# Mutating a nanobody against a Hymenobacter DUF4180 protein

The target was a DUF4180 domain-containing protein from Hymenobacter, or possibly one domain of it: MSLLILLDEPHLTISYDSRNQWLYTDWVGNQNLRTLQLGCEQIILHLQAEHCRKILNDNTRLSSVHAQARSWVEEGFLKQLAAAGLEYMAWVYSLDFDSRFSTDLTLLRNTQTVVVGFNDLVAAYAWLEKCEAH

The starting binder was a nanobody of 120 residues: QVQLVESGGGMVQPGGSLRLSCAASGFPFSDYNMSWVRRAPGKGPEWVSTINRDGSSTSYADSVKGRFTISRDNAKNTLYLQMNSLKPEDTALYYCATILRDPGYLELHWGQGTQVTVSS

Predicted structure:
Amino acid sequence: MSLLILLDEPHLTISYDSRNQWLYTDWVGNQNLRTLQLGCEQIILHLQAEHCRKILNDNTRLSSVHAQARSWVEEGFLKQLAAAGLEYMAWVYSLDFDSRFSTDLTLLRNTQTVVVGFNDLVAAYAWLEKCEAH
Amino acid sequence: QVQLVESGGGMVQPGGSLRLSCAASGFPFSDYNMSWVRRAPGKGPEWVSTINRDGSSTSYADSVKGRFTISRDNAKNTLYLQMNSLKPEDTALYYCATILRDPGYLELHWGQGTQVTVSS
């Protein structure tokens, strides 16, 4: 197994990839504000505990996200990740459901954090693997 | 054991067509999204196209939209890429790829690649 399971909930699995030294976050099904906030809090906790600087954020099994939850992600979560020391995040969208957020990622311009969106988990994985974390 | 075997590459003039195939075995092919990735001379890997499990959704890089069509036949465990209106810039080694995942498991798999050369 290349992953260590850190959280295994119906709506989110968080794993540590010891080979690549990143968190893998696997979102599943429908998310409302509560499930998304709880999941995001756990991601930040484990990012800090494992001293990771990279996240592979997989939304390919995500079914829906309520509008209020999307706003919270765009306004709060990304800034908290940057503050927690995140350097790179590959954000993978679902082909079956438009999970793209419309956030202006320029909010992260003055941080060390780079977030890139992908339509494909393979492309995201390859890009993130090449990122040189400090 | 997972195997991905690409075929159908070759040499073709600009404006020509090729159809690539990828024979998959060793995993439940119909449960996974499949992708084509290419590596041009002097460049790193470039994502080309992805198709979801049942083929109902596809996505393409801007550089190939309107010219390339990804498809799959789950009964035959085969992925396809129809490439039309080929340009010299499409010259590359083409790989099919997937990521297998389960709780506690994430593995990227590539084939050996098939060479596509577009030249006058």

The site centred on a target helix bearing L121, V122, A123 and Y125, preceded by N119 and D120. The binder's CDR3 loop covered this largely hydrophobic patch and reached target L3, Y24 and the polar residues around R61. Binder S35 in CDR1, W47 in the framework and T50 in CDR2 gathered around target D120, while CDR2 also met the target loop carrying L95 and D96.

Residues are numbered sequentially along each chain, not by an antibody scheme. Every structure and every change in binding described here was predicted, and none was measured. Each variant was made from and compared with the current lead, initially the starting design.

## 1. S57G

Binder S57, in CDR2, rested against target L95 and hydrogen-bonded to its backbone. Mutation to glycine was predicted to be roughly neutral, and the lead was unchanged. G57 only grazed L95, which suggests that the serine's contacts contributed little at this stage.

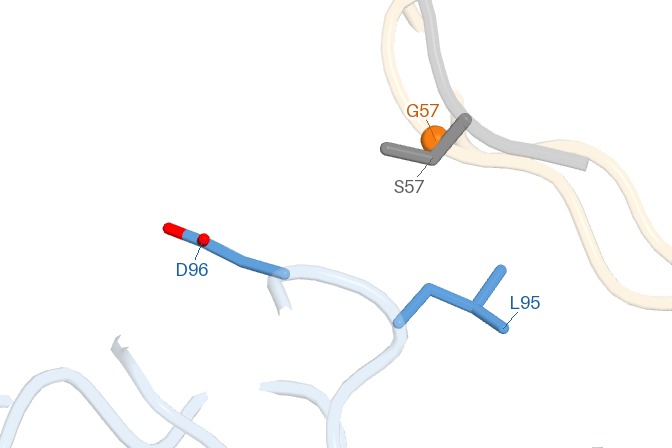
S57G beside target L95 and D96, with the old side chain in gray, the new residue in orange and target residues in blue. Here and below, any dashes link polar atoms that lie close in one sampled model; the discussion ignores those that don't recur across predictions.

## 2. S57T

Threonine added a methyl group to the same serine, still hydrogen-bonded to target L95 in the current lead. This variant scored about level with the lead and was not kept. T57 touched L95 without forming the hydrogen bond, so that bond again appeared dispensable.

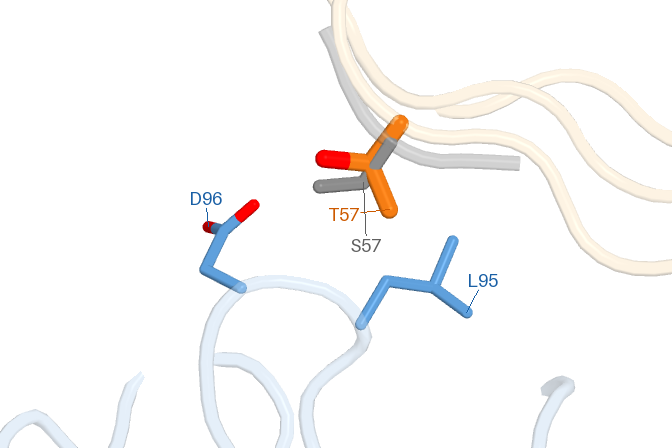
S57T with target L95 and D96.

## 3. I99V

In CDR3, binder I99 lay against target L121, V122 and Y125. With valine, one carbon smaller, predicted binding was stronger, and the variant became the current lead. V99 touched the same residues, so the contacts alone do not explain the gain. The shorter side chain may have fitted the helix with less crowding.

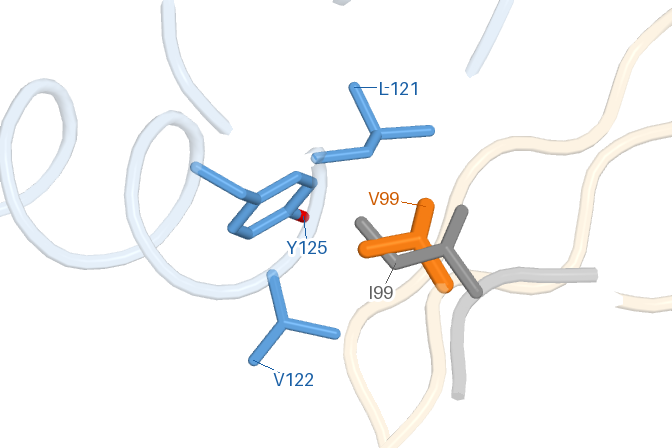
I99V facing target L121, V122 and Y125.

## 4. L108Y

Binder L108, also in CDR3, contacted target V122 and Y125. The tyrosine variant scored far below the current lead and was discarded. No reliable binding arrangement emerged, leaving its contacts unknown. A plausible reason is that the space beside the helix could not accommodate a large, rigid ring.

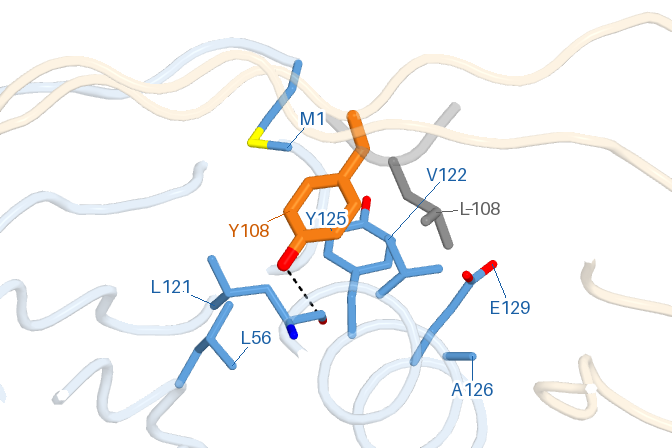
L108Y near target L121, V122, Y125 and A126.

## 5. A97Y

The methyl group of binder A97, at the start of CDR3, touched target V122. Replacing it with tyrosine was predicted to be strongly deleterious, so alanine stayed. The nanobody could no longer be placed with confidence, probably because a position so close to V122 left little room for added bulk.

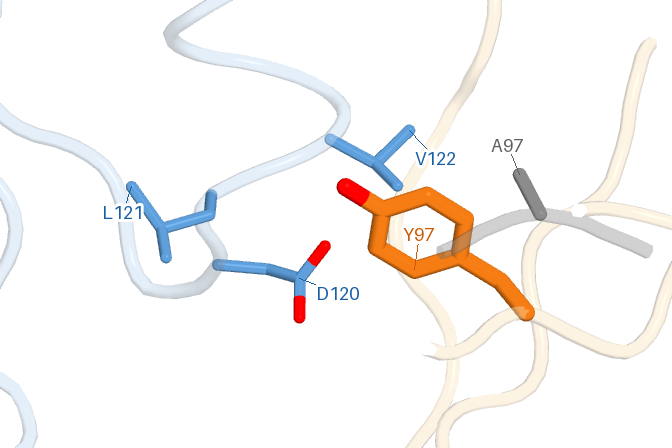
A97Y beside target D120, L121 and V122.

## 6. T98K

Binder T98 made only glancing contact with target V122. When it became lysine, the modelled interaction got much weaker, and the mutation was dropped. There was no dependable model of the complex. The threonine may have supported the shape of CDR3, or the new charge may have been poorly tolerated beside a hydrophobic patch.

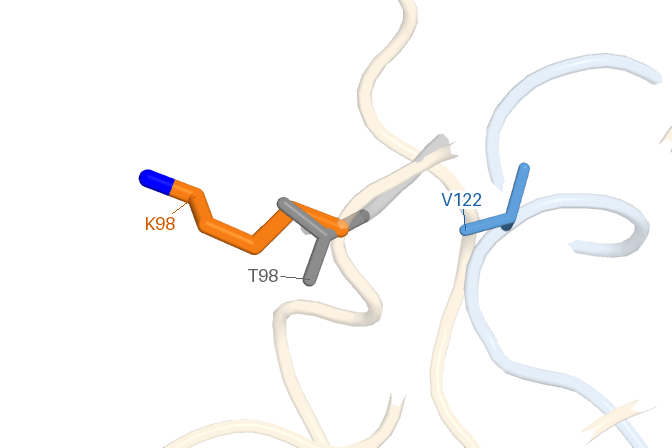
T98K near target V122, with the variant laid onto the earlier design's pose.

## 7. L108I

Isoleucine preserved the size of binder L108, which lay on target V122 and Y125, but moved its branch point toward the backbone. Predicted binding was weaker, and leucine was retained. I108 kept both partners, yet binder V99 lost contact with target Y125. Together with L108Y, this suggests that the position was sensitive to shape as well as size.

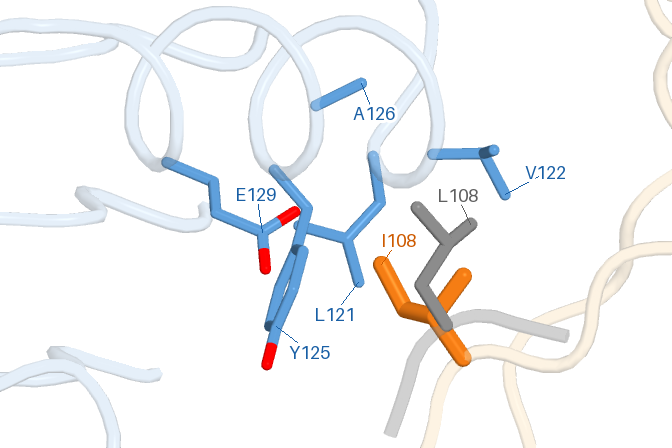
L108I against the target stretch containing V122, Y125 and A126.

## 8. T50N

Binder T50 touched target D120 and hydrogen-bonded to it. Asparagine left predicted binding about the same, so the lead kept threonine. N50 still bonded to D120, and it added contact with target L95 and a hydrogen bond to the backbone of target N119. The cost of stripping water from an amide may have offset these additions.

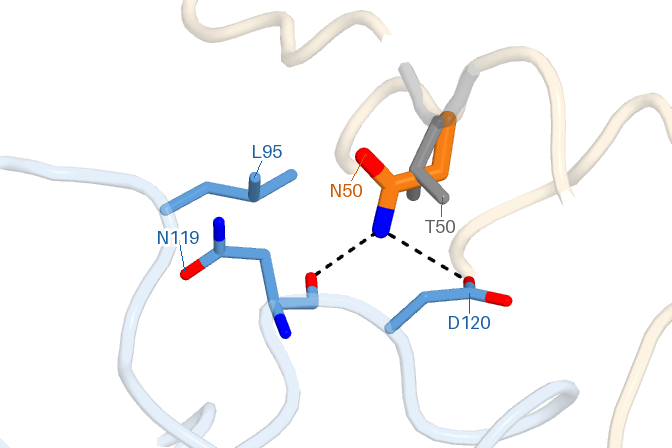
T50N among target L95, N119 and D120.

## 9. N33S

In CDR1, binder N33 just brushed target L95. The serine variant scored below the current lead and was set aside. S33 had no consistent contact with the target, and binder V99 no longer reached target Y125. That second change hints that the asparagine helped to position CDR3.

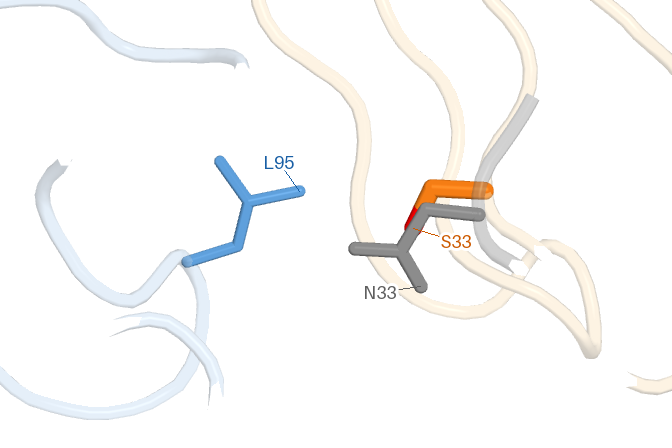
N33S near target L95.

## 10. L106V

Binder L106, in CDR3, nestled among target L3, Y24 and Y125. Shortening it to valine made the modelled interaction far weaker, and the lead stood. No convincing bound arrangement was found. Valine is also hydrophobic, but it probably lacked the reach and shape to fill this pocket.

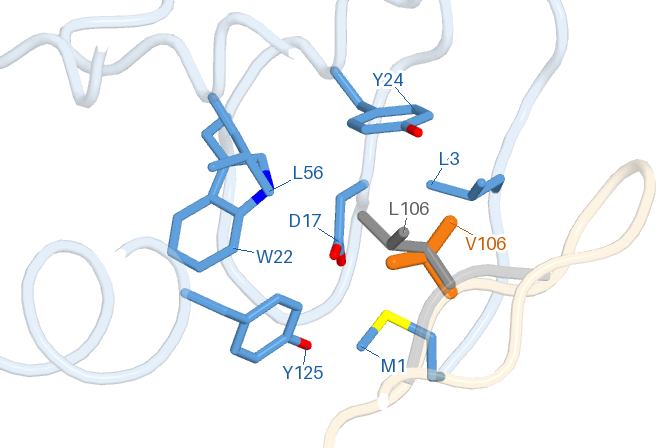
L106V with surrounding target residues, including L3, Y24 and Y125.

## 11. R101L

Binder R101, in CDR3, formed a salt bridge with target D58 and hydrogen bonds with target Y24 and T60, while lying against the like-charged target R61. Leucine was predicted to be highly deleterious and was not adopted. The position of the nanobody became uncertain. A nonpolar side chain could replace none of the arginine's polar bonds, which likely accounts for the loss.

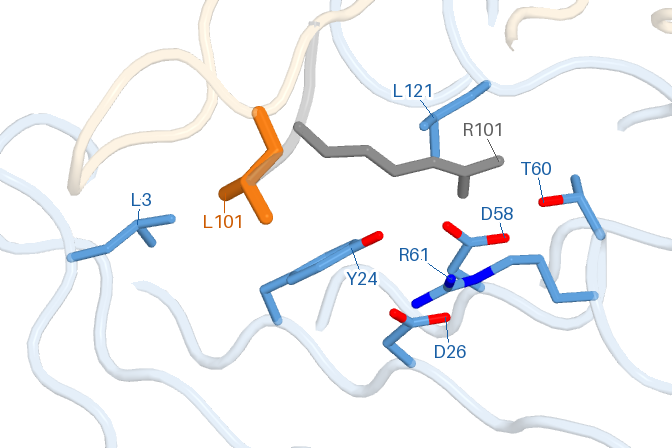
R101L near target Y24, D58, T60 and R61.

## 12. S35T

Binder S35 hydrogen-bonded to target D120 and, in the current lead, touched target V122. The threonine variant scored above the lead and replaced it, carrying S35T/I99V forward. T35 preserved both interactions and also fitted closely against D120. Its extra methyl group probably filled a small gap while the hydroxyl continued to serve the carboxylate.

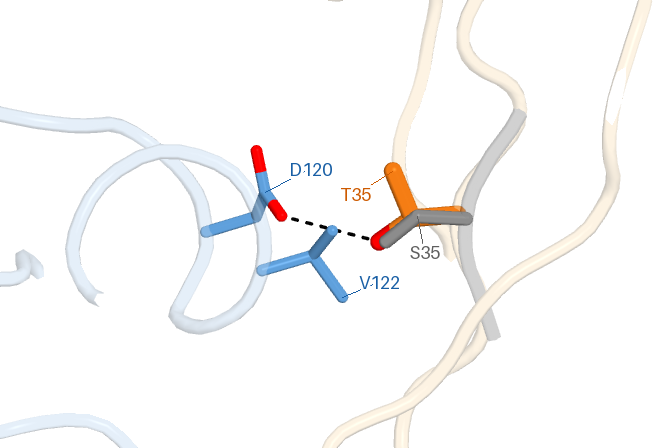
S35T beside target D120 and V122.

## 13. T50H

In the new lead, binder T50 contacted target L95 and D120 and hydrogen-bonded to the latter. Predicted binding was weaker with histidine, which was not kept. H50 touched both residues but lacked the hydrogen bond, and binder W47 lost contact with target N119. The ring may have crowded a space that had tolerated the smaller asparagine.

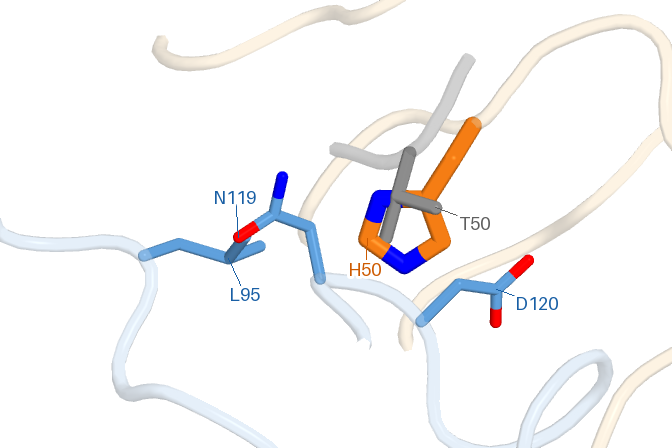
T50H in the S35T/I99V background, with target L95, N119 and D120.

## 14. R101K

Binder R101 still bonded to target Y24, D58 and T60 and lay close to target R61. Mutation to lysine was predicted to be beneficial, making S35T/I99V/R101K the current lead. K101 leaned on Y24 and formed a salt bridge with a different target aspartate, D26.

Set beside R101L, this suggests that the region favored a positive charge, and that lysine supplied one with less repulsion from R61. The relief may have been partial, since binder R53 now approached that same target arginine.

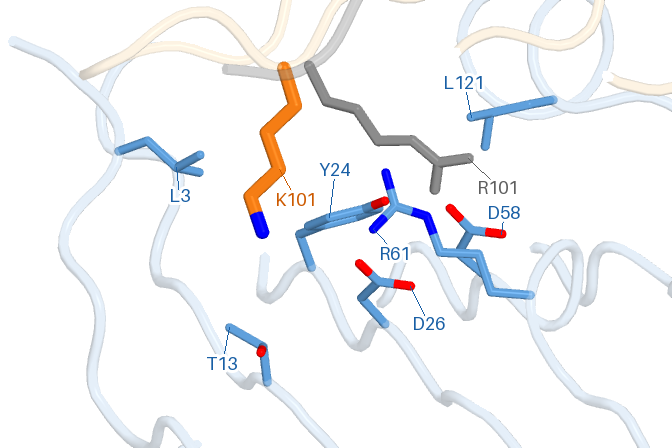
R101K among target Y24, D26, D58 and R61.

## 15. Y105I

Binder Y105, in CDR3, only skimmed target S2 and L3. With isoleucine the modelled interaction got weaker, so tyrosine remained. I105 retained just a faint contact with L3. Such marginal contacts explain little, although a side chain branched near the backbone might have altered the loop's conformation.

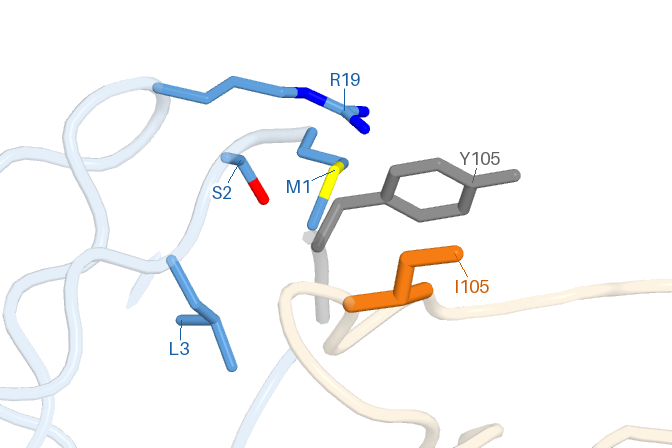
Y105I near target M1, S2, L3 and R19.

## 16. N52R

Binder N52, in CDR2, hydrogen-bonded to target D96. The arginine variant scored below the current lead and was discarded. Despite its complementary charge, R52 formed no salt bridge with D96 and merely grazed target L95.

Binder S57 also lost a hydrogen bond to D96, and binder G104 lost a backbone hydrogen bond to target S2. Binder L108 gained contact with target A126, and binder R53 moved away from target R61, but these changes apparently did not compensate. The long side chain may have shifted how the whole nanobody sat.

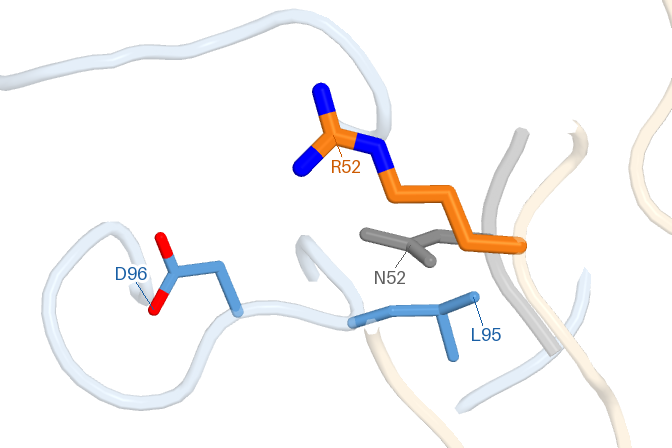
N52R beside target L95 and D96.

## 17. T50H

Histidine was introduced again, now in the lead containing K101, where binder T50 touched target L95 and D120 without a hydrogen bond. Predicted binding was far weaker, and threonine stayed. H50 kept both contacts, but binder W47 parted from target N119, binder N52 lost its bond to target D96, and binder R53 left target R61. Since T50 had no hydrogen bond to lose here, crowding of its neighbours is the likelier explanation for both histidine results.

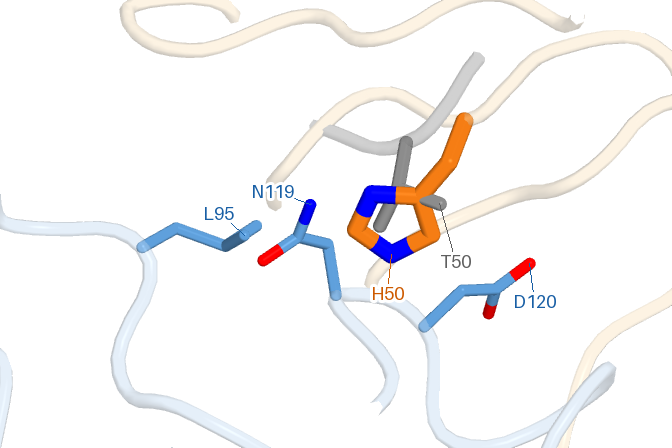
T50H in the S35T/I99V/R101K background, with target L95, N119 and D120.

## 18. L106H

Binder L106 occupied the pocket formed by target L3, Y24 and Y125, and its backbone hydrogen-bonded to Y125. The histidine variant scored far below the current lead and was not retained. Its placement on the target was too uncertain to assign contacts. As both a polar ring and the shorter valine were deleterious in the predictions, the pocket seemed to need leucine's combination of length and hydrophobicity.

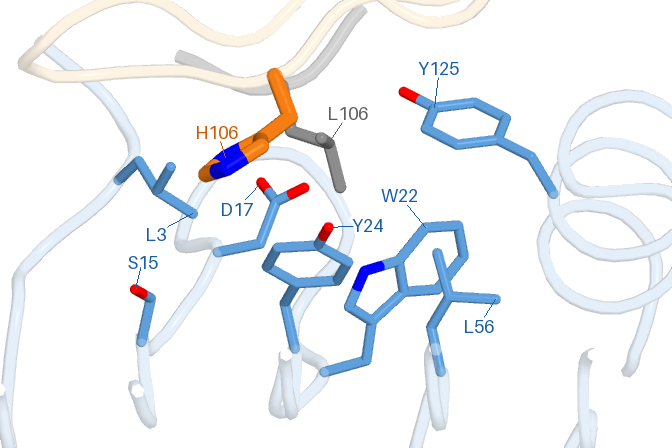
L106H near target L3, Y24 and Y125, with the variant laid onto the earlier design's pose.

## The final design and the target's preferences

The best design overall was S35T/I99V/R101K: QVQLVESGGGMVQPGGSLRLSCAASGFPFSDYNMTWVRRAPGKGPEWVSTINRDGSSTSYADSVKGRFTISRDNAKNTLYLQMNSLKPEDTALYYCATVLKDPGYLELHWGQGTQVTVSS

These three conservative mutations together gave far stronger predicted binding than the starting design, although the modelled interface was only moderately confident.

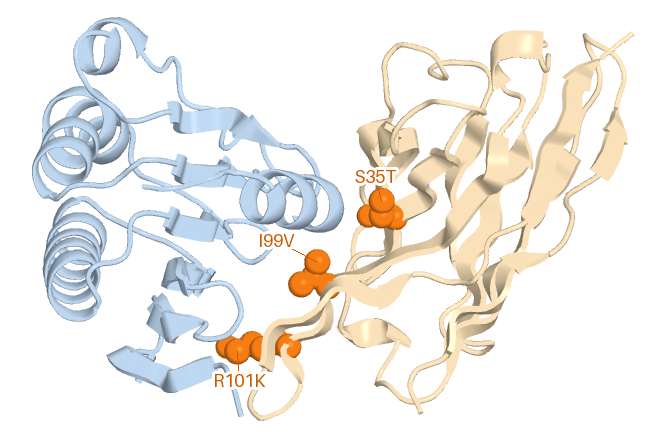
The final complex, with the target in pale blue, the binder in pale orange and the side chains changed by S35T/I99V/R101K as orange spheres.

The predictions favored a closely fitted, aliphatic CDR3 surface over target L121, V122 and Y125. This meant a small residue at binder position 97, valine over isoleucine at 99, and leucine at both 106 and 108, with L106 also reaching target L3 and Y24. At binder position 101 they favored a positive charge, best supplied by lysine paired with target D26.

Around target D120, the preference was for compact polar side chains, with threonine at binder position 35 and either threonine or asparagine at 50. Binder N52 suited target D96, whereas position 57 tolerated both small replacements in the starting design. The final model also placed binder W47 against target N119 and D120, paired the backbone of binder G104 with target S2 and L3, and joined binder E107 to target R19 by a salt bridge, but no mutation tested these positions.

The predictions disfavored bulky replacements at binder positions 50, 52, 97 and 108, a shorter or polar residue at 106, and loss of the charge at 101. They also favored keeping binder N33, T98 and Y105, each of which had little contact with the target yet gave weaker predicted binding when replaced.